User: A loop histidine, the kind that coordinates cobalt in corrinoid proteins, marks a site on this corrinoid methyltransferase. What makes a nanobody better against it?

Target: MSKKILEQLTEAVSNGNDDLTKELVSQGIEAGLTPTEIINGMSPGAREAGRKFATGEYFLPELMMAGEAMNAGVQILIPYMTGDASPKSIGKVVIGSVEGDVHDIGKNIIAALLRADGFEVIDLGVDVPADTFIEAVKKEQPEILGLGSYMSTTLKGIEDTMDLLVKESLRDKVKVLMGGVAVFPQYVQRIGGDGYAEDADGAIREAKRLIGGE

Starting nanobody: QVQLQESGGGLVQPGGSLRLSCAASGDLSIFELVGWYRQAPGHQRELVAVKLTGGFTFYTESVKGRFTISRDNARKMVYLQMNSLKPEDTAVYYCNAVRFPSRYSYRDFNSYWGQGTQVTVSS

Modelled complex:
Amino acid sequence: MSKKILEQLTEAVSNGNDDLTKELVSQGIEAGLTPTEIINGMSPGAREAGRKFATGEYFLPELMMAGEAMNAGVQILIPYMTGDASPKSIGKVVIGSVEGDVHDIGKNIIAALLRADGFEVIDLGVDVPADTFIEAVKKEQPEILGLGSYMSTTLKGIEDTMDLLVKESLRDKVKVLMGGVAVFPQYVQRIGGDGYAEDADGAIREAKRLIGGE
Amino acid sequence: QVQLQESGGGLVQPGGSLRLSCAASGDLSIFELVGWYRQAPGHQRELVAVKLTGGFTFYTESVKGRFTISRDNARKMVYLQMNSLKPEDTAVYYCNAVRFPSRYSYRDFNSYWGQGTQVTVSS
């Protein structure tokens, strides 16, 4: 029975079925599966969607639907996460669009591609205040914090988050990857970011470099 | 119902350039994603480039640095500038536009395709 729930989770995520994914996650919790076990059941579905996208069987909307399905499942699990056990992944990323910025499609593409490559992703959504990023860093202890700014007027949200990381003595505990149309390399260097991504492929390559490049 | 029509294909020498155009019959601004795909004989259709409304772009690795996607909503046009063309770029190129009617789910997307334009890079 538990093995069947995990197999169904993989298929539901791969097919982009967010309603079924949420239902199966809830069933897994009721059956006594740990959040780690449930995430490990979902992750192969995201990887299969990534494979189908790479081979042309899936187009970009299908990849995004699979990412949405997995994100929906992860959101249900967050209250049950203790931080003691980690899912099988190559690294954990907390990602969001900064305060005042409501652009989500580019962030969602990056999140889906990261999951397809084996990263664990905690997506905070859009319009995320600096203190919400800090709380997530404390709780999730990610290797990477991804900050997106898609307008010059929201670059301040990146700056506020960086300032708060320093103030809270968290700056050296996490690598900061910055991206979005408003962000450029000289800006990242000036404010002390660890990496810069011009596009989705760049975000994936930088994320791998920041965790050790393997 | 929006119709897409590609133009600008043709025969070109290796190292040459072409600019593909895609004319939309209706309001292009309602499409969150515009893109180009290509299909060589005996192969599956593959992604070439995608552009989001917010200016974000994605390119398949084999064309990165050589191809540039752009859109002009006022003129209802999507473009693909192809530079440094190689024989491997020979394919039928298709314009694609995708709309997400619901911002809460990508499930109900609408996808529209052109009829394709042939690009041939002769050695």
């Amino acid at each position: 029975m538990s093995k069947k729930i995990l197999e169904q989770l993989t298929e539901a995520v791969s097919n982009g079925n967010d309603d079924l994914t949420k239902e199966l996650v809830s069933q897994g919790i009721e059956a006594g599966l740990t959040p780690t076990e449930i995430i490990n059941g979902m992750s192969p579905g995201a990887r299969e969607a990534g494979r189908k996208f790479a081979t042309g069987e899936y187009f970009l909307p299908e990849l995004m639907m699979a990412g949405e399905a997995m994100n929906a499942g992860v959101q249900i699990l967050i209250p049950y996460m203790t931080g003691d056990a980690s899912p099988k992944s190559i690294g954990k990323v907390v990602i969001g669009s900064v305060e005042g910025d409501v652009h989500d499609i580019g962030k969602n593409i990056i999140a889906a591609l990261l999951r397809a490559d084996g990263f664990e992703v905690i997506d905070l959504g859009v319009d995320v205040p600096a203190d919400t990023f800090i709380e997530a860093v404390k709780k999730e202890q990610p290797e990477i914090l991804g900050l997106g700014s898609y307008m010059s007027t929201t670059l301040k949200g990146i700056e506020d988050t960086m300032d708060l990381l320093v103030k809270e003595s968290l700056r050296d505990k996490v690598k900061v990857l910055m991206g979005g149309v408003a962000v450029f390399p000289q800006y990242v260097q000036r404010i002390g970011g660890d990496g810069y991504a011009e596009d989705a492929d760049g975000a994936i390559r930088e994320a791998k470099r920041l965790i050790g490049g393997e | 119902q929006v119709q897409l029509q590609e133009s600008g294909g043709g025969l070109v020498q290796p190292g040459g350039s072409l600019r593909l155009s895609c004319a939309a019959s209706g309001d292009l601004s309602i499409f969150e994603l515009v893109g180009w795909y290509r299909q060589a004989p005996g192969h599956q259709r593959e992604l070439v480039a995608v552009k989001l409304t917010g200016g974000f772009t994605f390119y398949t690795e084999s064309v990165k640095g050589r191809f540039t996607i752009s859109r002009d909503n006022a003129r209802k046009m999507v473009y693909l500038q192809m530079n440094s063309l190689k024989p491997e770029d020979t394919a039928v190129y298709y314009c694609n536009a995708v709309r997400f009617p619901s911002r809460y789910s990508y499930r109900d997307f609408n996808s529209y395709w052109g009829q394709g334009t042939q690009v041939t890079v002769s050695s």

Expert: We can compare each mutant with the template, meaning the best design so far. All structures and changes in binding here are predictions, with nothing measured. The first template is the starting nanobody, which cannot be placed reliably on the target.

User: If we make F100→A in the binder's CDR3, do we lose affinity?

Expert: Yes, predicted affinity falls. Alanine removes an aromatic ring and much of the hydrophobic surface at this position. Neither design has a dependable pose, so no particular lost contact can be blamed. F100 stays.

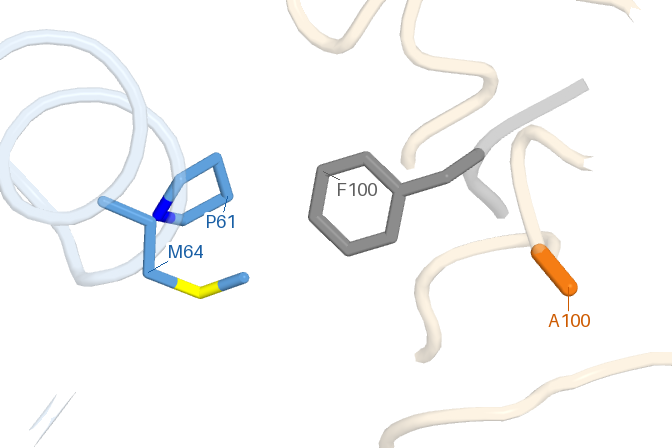
F100→A near target P61 and M64, with the old side chain gray, the new one orange and target residues blue. Throughout, dashed lines are the polar contacts of just the one model drawn; a bond that most other predictions lack is treated as absent in the text.

User: What's the verdict on L52→Y in CDR2?

Expert: Unfavourable, with weaker predicted binding. Tyrosine brings a rigid ring and a hydroxyl where leucine is smaller and nonpolar. Either might fit poorly, but the placement is too uncertain to tell. The template keeps L52.

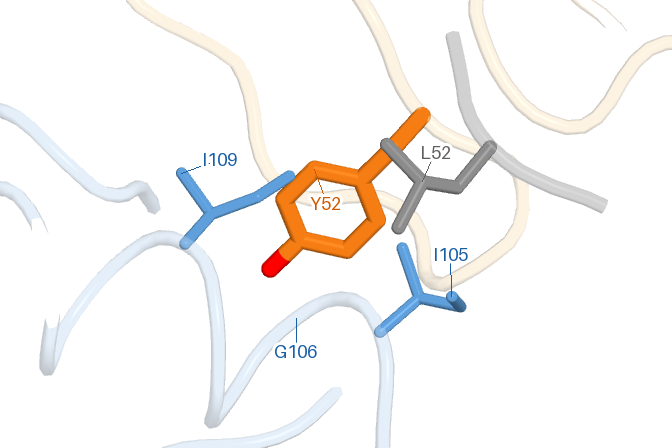
L52→Y with target I105, G106 and I109.

User: Is F100→L deleterious to binding of the target?

Expert: Yes, it is predicted to be deleterious, again with no trustworthy pose. Since leucine and alanine both fall short, this CDR3 position may need the size or flat shape of phenylalanine, which is retained.

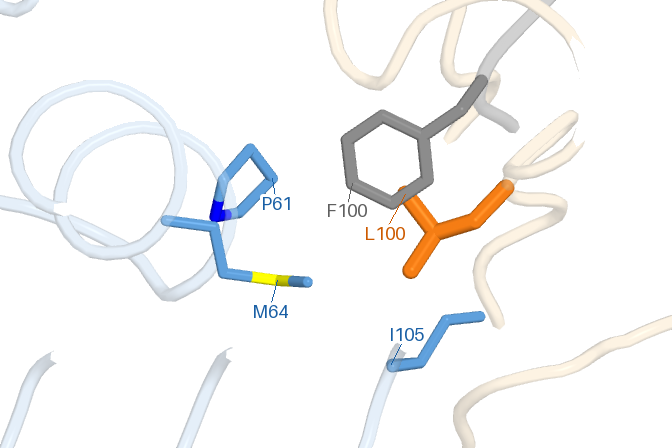
F100→L beside target P61, M64 and I105.

User: Quick sanity check on Y106→Q with R107→Q: gain, loss, or wash?

Expert: A predicted loss, so neither is kept. CDR3 trades an aromatic ring and a positive charge for neutral amides. There are no reliable contacts to compare, and either replacement could be responsible.

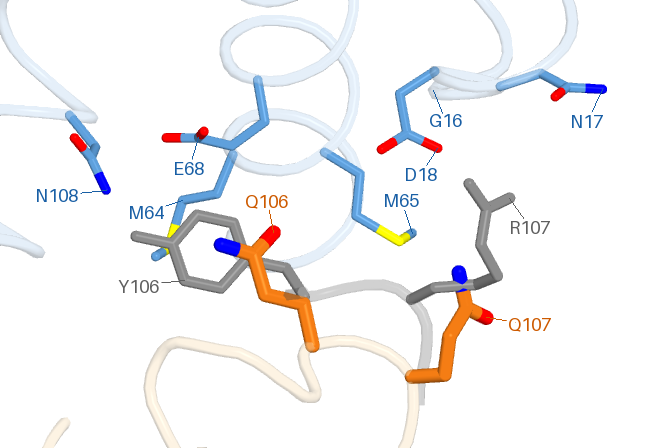
Y106→Q and R107→Q with target residues including D18, M64, M65, E68 and N108.

User: If we make L33→F in CDR1, do we lose affinity?

Expert: No, predicted affinity is about the same. The larger hydrophobic side chain leaves the pose unresolved, so this says little about the local fit. The template is unchanged.

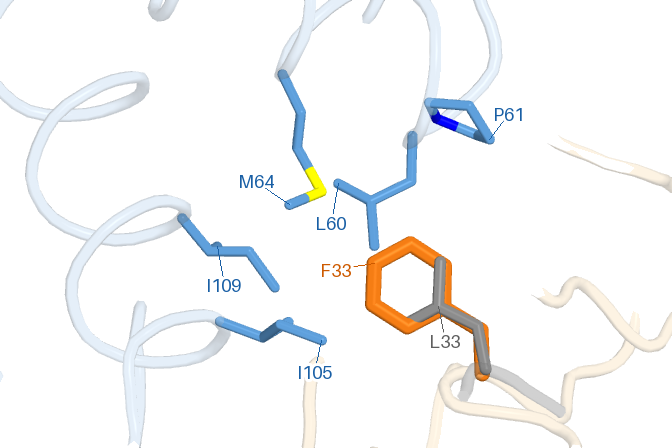
L33→F among target L60, P61, M64, I105 and I109.

User: What's the verdict on F56→M in CDR2?

Expert: Favourable: predicted binding improves greatly. The nanobody now takes a well-defined position, with its M56 resting against target G106 and I110. Glycine leaves room on a helix surface, and flexible methionine plausibly settles there in a way a rigid ring cannot. This mutant becomes the template.

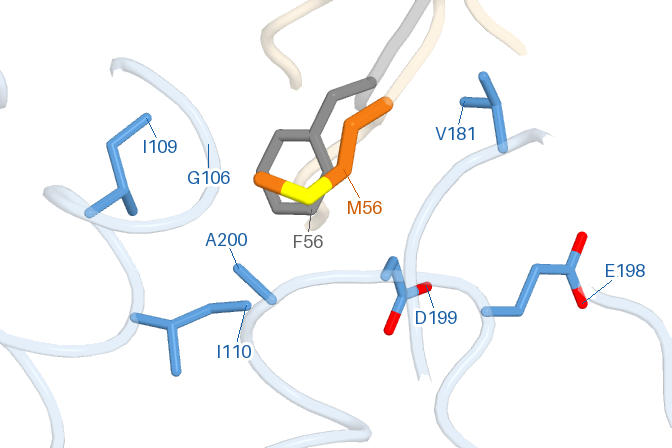
F56→M with target residues including G106, I109, I110 and V181.

User: Is E32→M in CDR1 deleterious to binding?

Expert: Yes, severely so in the prediction. Binder E32 lies against target I105, whereas the mutant has no dependable pose. Methionine would seem a natural partner for isoleucine, so that contact doesn't explain the result. E32 stays.

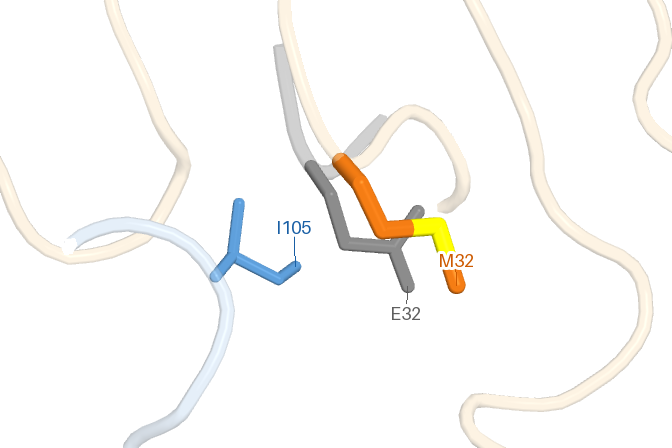
E32→M next to target I105.

User: Quick check on F109→W in CDR3: gain, loss, or wash?

Expert: A large predicted loss. Binder F109 nestles against target P61 and M65, and with tryptophan the nanobody's placement becomes uncertain. The larger ring system may be too bulky for this hydrophobic patch, and the template keeps phenylalanine.

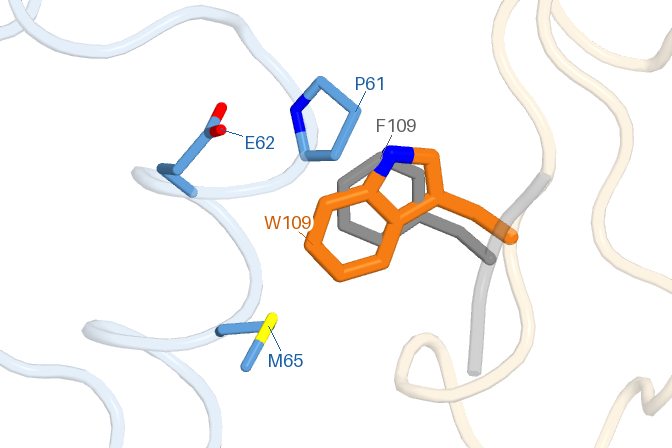
F109→W beside target P61, E62 and M65.

User: If we make M56→S, do we lose affinity?

Expert: Yes, predicted affinity falls sharply, and the defined pose goes with it. Short, polar serine probably cannot fill the space methionine occupies against target G106 and I110. Taken with phenylalanine's result, this suggests a need for both nonpolar reach and flexibility. M56 remains.

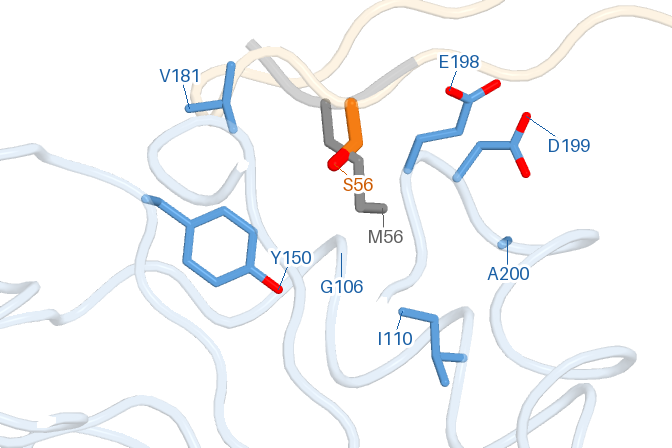
M56→S with target residues including G106, I110, Y150 and V181.

User: What's the verdict on G54→S in CDR2 with R107→W in CDR3?

Expert: Unfavourable, with far weaker predicted binding. In the template, G54 grazes target V181, and R107 forms salt bridges with target D18 and D19. The mutant cannot be placed reliably. Tryptophan gives up the charge pairing, while serine could crowd or strain CDR2, but their effects can't be separated here. Both are dropped.

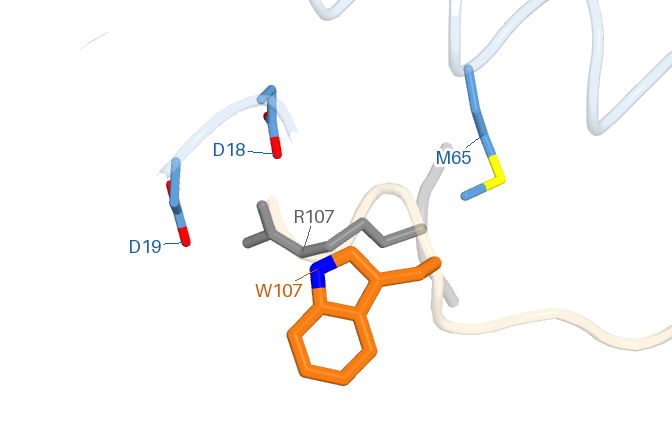
R107→W near target D18, D19 and M65, with the mutant laid onto the earlier design's pose.

User: Is T53→D in CDR2 with S111→M in CDR3 deleterious to binding?

Expert: No; the pair is predicted to be advantageous, and both enter the template. Binder S111 has no consistent target contact, but M111 reaches target F59 and P61. Binder position 53 makes no lasting contact with either side chain. The added hydrophobic packing is a plausible explanation, though neither replacement is tested alone.

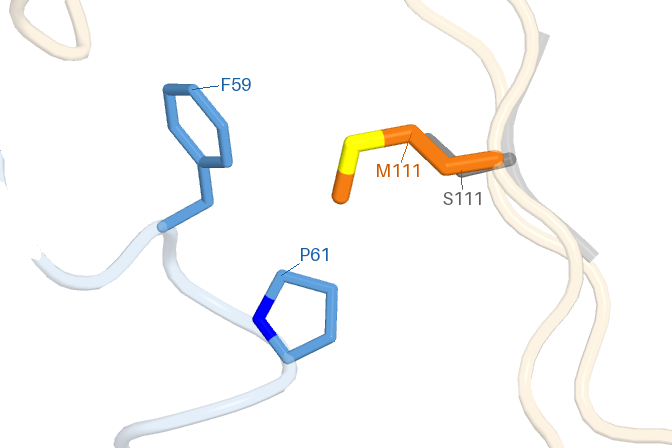
S111→M with target F59 and P61.

User: And Y104→S in CDR3: gain, loss, or wash?

Expert: A predicted gain, and it is carried forward. Tyrosine and serine each only brush target E68, so the direct contact explains little. Elsewhere, binder R103 comes to rest on target I105, while binder K64 loses its packing against target D201. Removing the ring may let the loop settle differently.

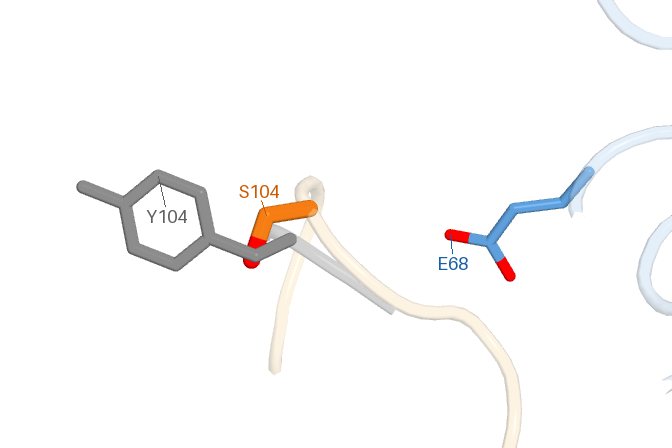
Y104→S near target E68.

User: If we make R107→F, do we lose affinity?

Expert: Yes, predicted affinity drops steeply, and no reliable pose remains. Phenylalanine cannot reproduce arginine's salt bridges to target D18 and D19. As a lone replacement, it gives cleaner support for a need for positive charge here, consistent with the glutamine and tryptophan mutants. The template stands.

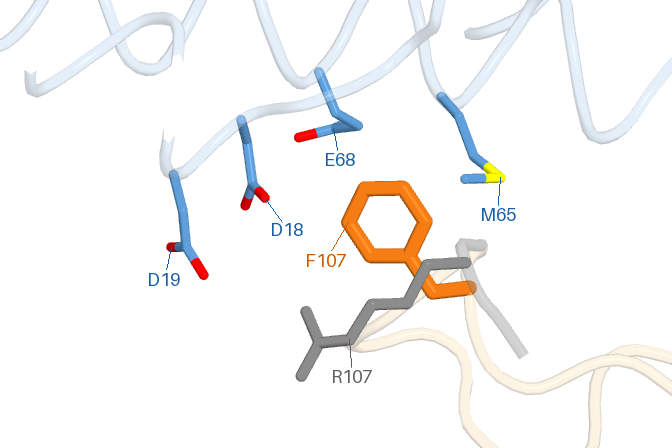
R107→F with target D18, D19, M65 and E68.

User: What's the verdict on F58→L in CDR2 with R107→K in CDR3?

Expert: Favourable: modelled binding improves, and both are kept. Binder L58 retains phenylalanine's contacts with target L113, A200 and D201 and adds target L60. Binder K107 keeps the salt bridge to target D19, loses the one to D18, and leans on target M65. Leucine may fit more snugly, and lysine offers charge on a slimmer chain, but the credit belongs to the pair.

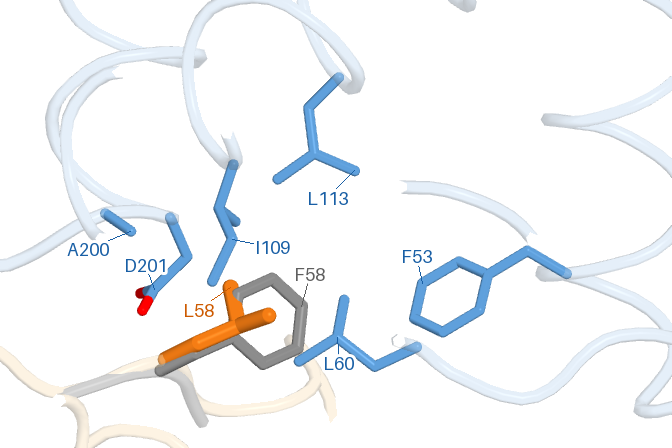
F58→L among target F53, L60, I109, L113, A200 and D201.

User: Is Y59→H in CDR2 deleterious to binding?

Expert: No, it is predicted to be roughly neutral. Both residues hydrogen-bond to target D201 through their backbone, which probably explains why this side-chain swap matters little. The template keeps Y59.

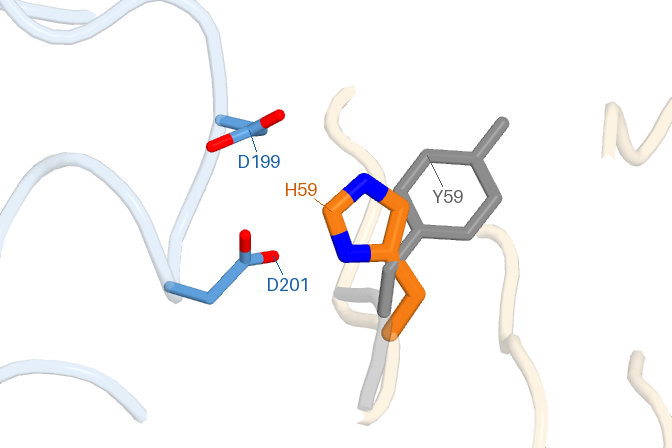
Y59→H beside target D199 and D201.

User: Which design comes out best overall?

Expert: The one carrying T53→D, F56→M, F58→L, Y104→S, R107→K and S111→M. It is predicted to bind far better than the start, with a confidently modelled interface.

Its sequence: QVQLQESGGGLVQPGGSLRLSCAASGDLSIFELVGWYRQAPGHQRELVAVKLDGGMTLYTESVKGRFTISRDNARKMVYLQMNSLKPEDTAVYYCNAVRFPSRSSYKDFNMYWGQGTQVTVSS

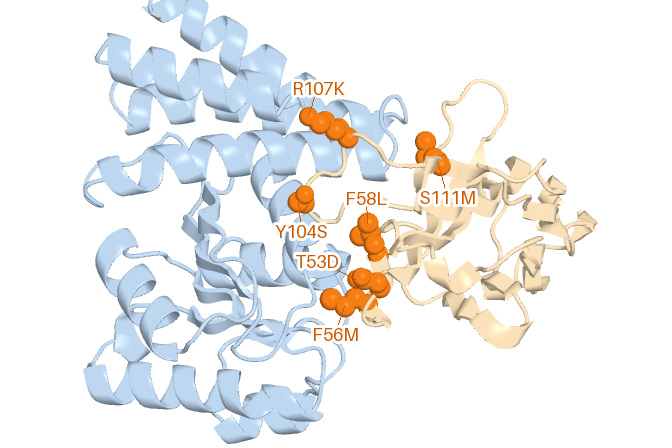
The final complex, with the target pale blue, the binder pale orange and side chains that differ from the start as orange spheres.

User: So what does this target want from a binder?

Expert: The predictions favour well-fitted hydrophobic packing with complementary charges around it. The target's F59, L60, P61, M64 and M65 form a nonpolar patch, covered by binder F100, Y106, F109 and M111 with help from framework Y37, L47 and W113. Phenylalanine is the preferred side chain among those tried at binder positions 100 and 109.

In CDR2, they favour a long, flexible, nonpolar residue at 56, where methionine ends up against target I110, Y150, G180 and D199, and leucines at 52 and 58, against target I109 and L113 respectively. In CDR3, they favour small serine at 104 and a positive charge at 107 facing target D19. Binder E61, K64 and R103 add modelled salt bridges, though no mutant tests them.

On the binder, the predictions argue against an uncharged residue at 107, a rigid ring or short polar side chain at 56, shrinking F100, enlarging L52 or F109, and trading E32 for methionine, however hydrophobic its target neighbour looks.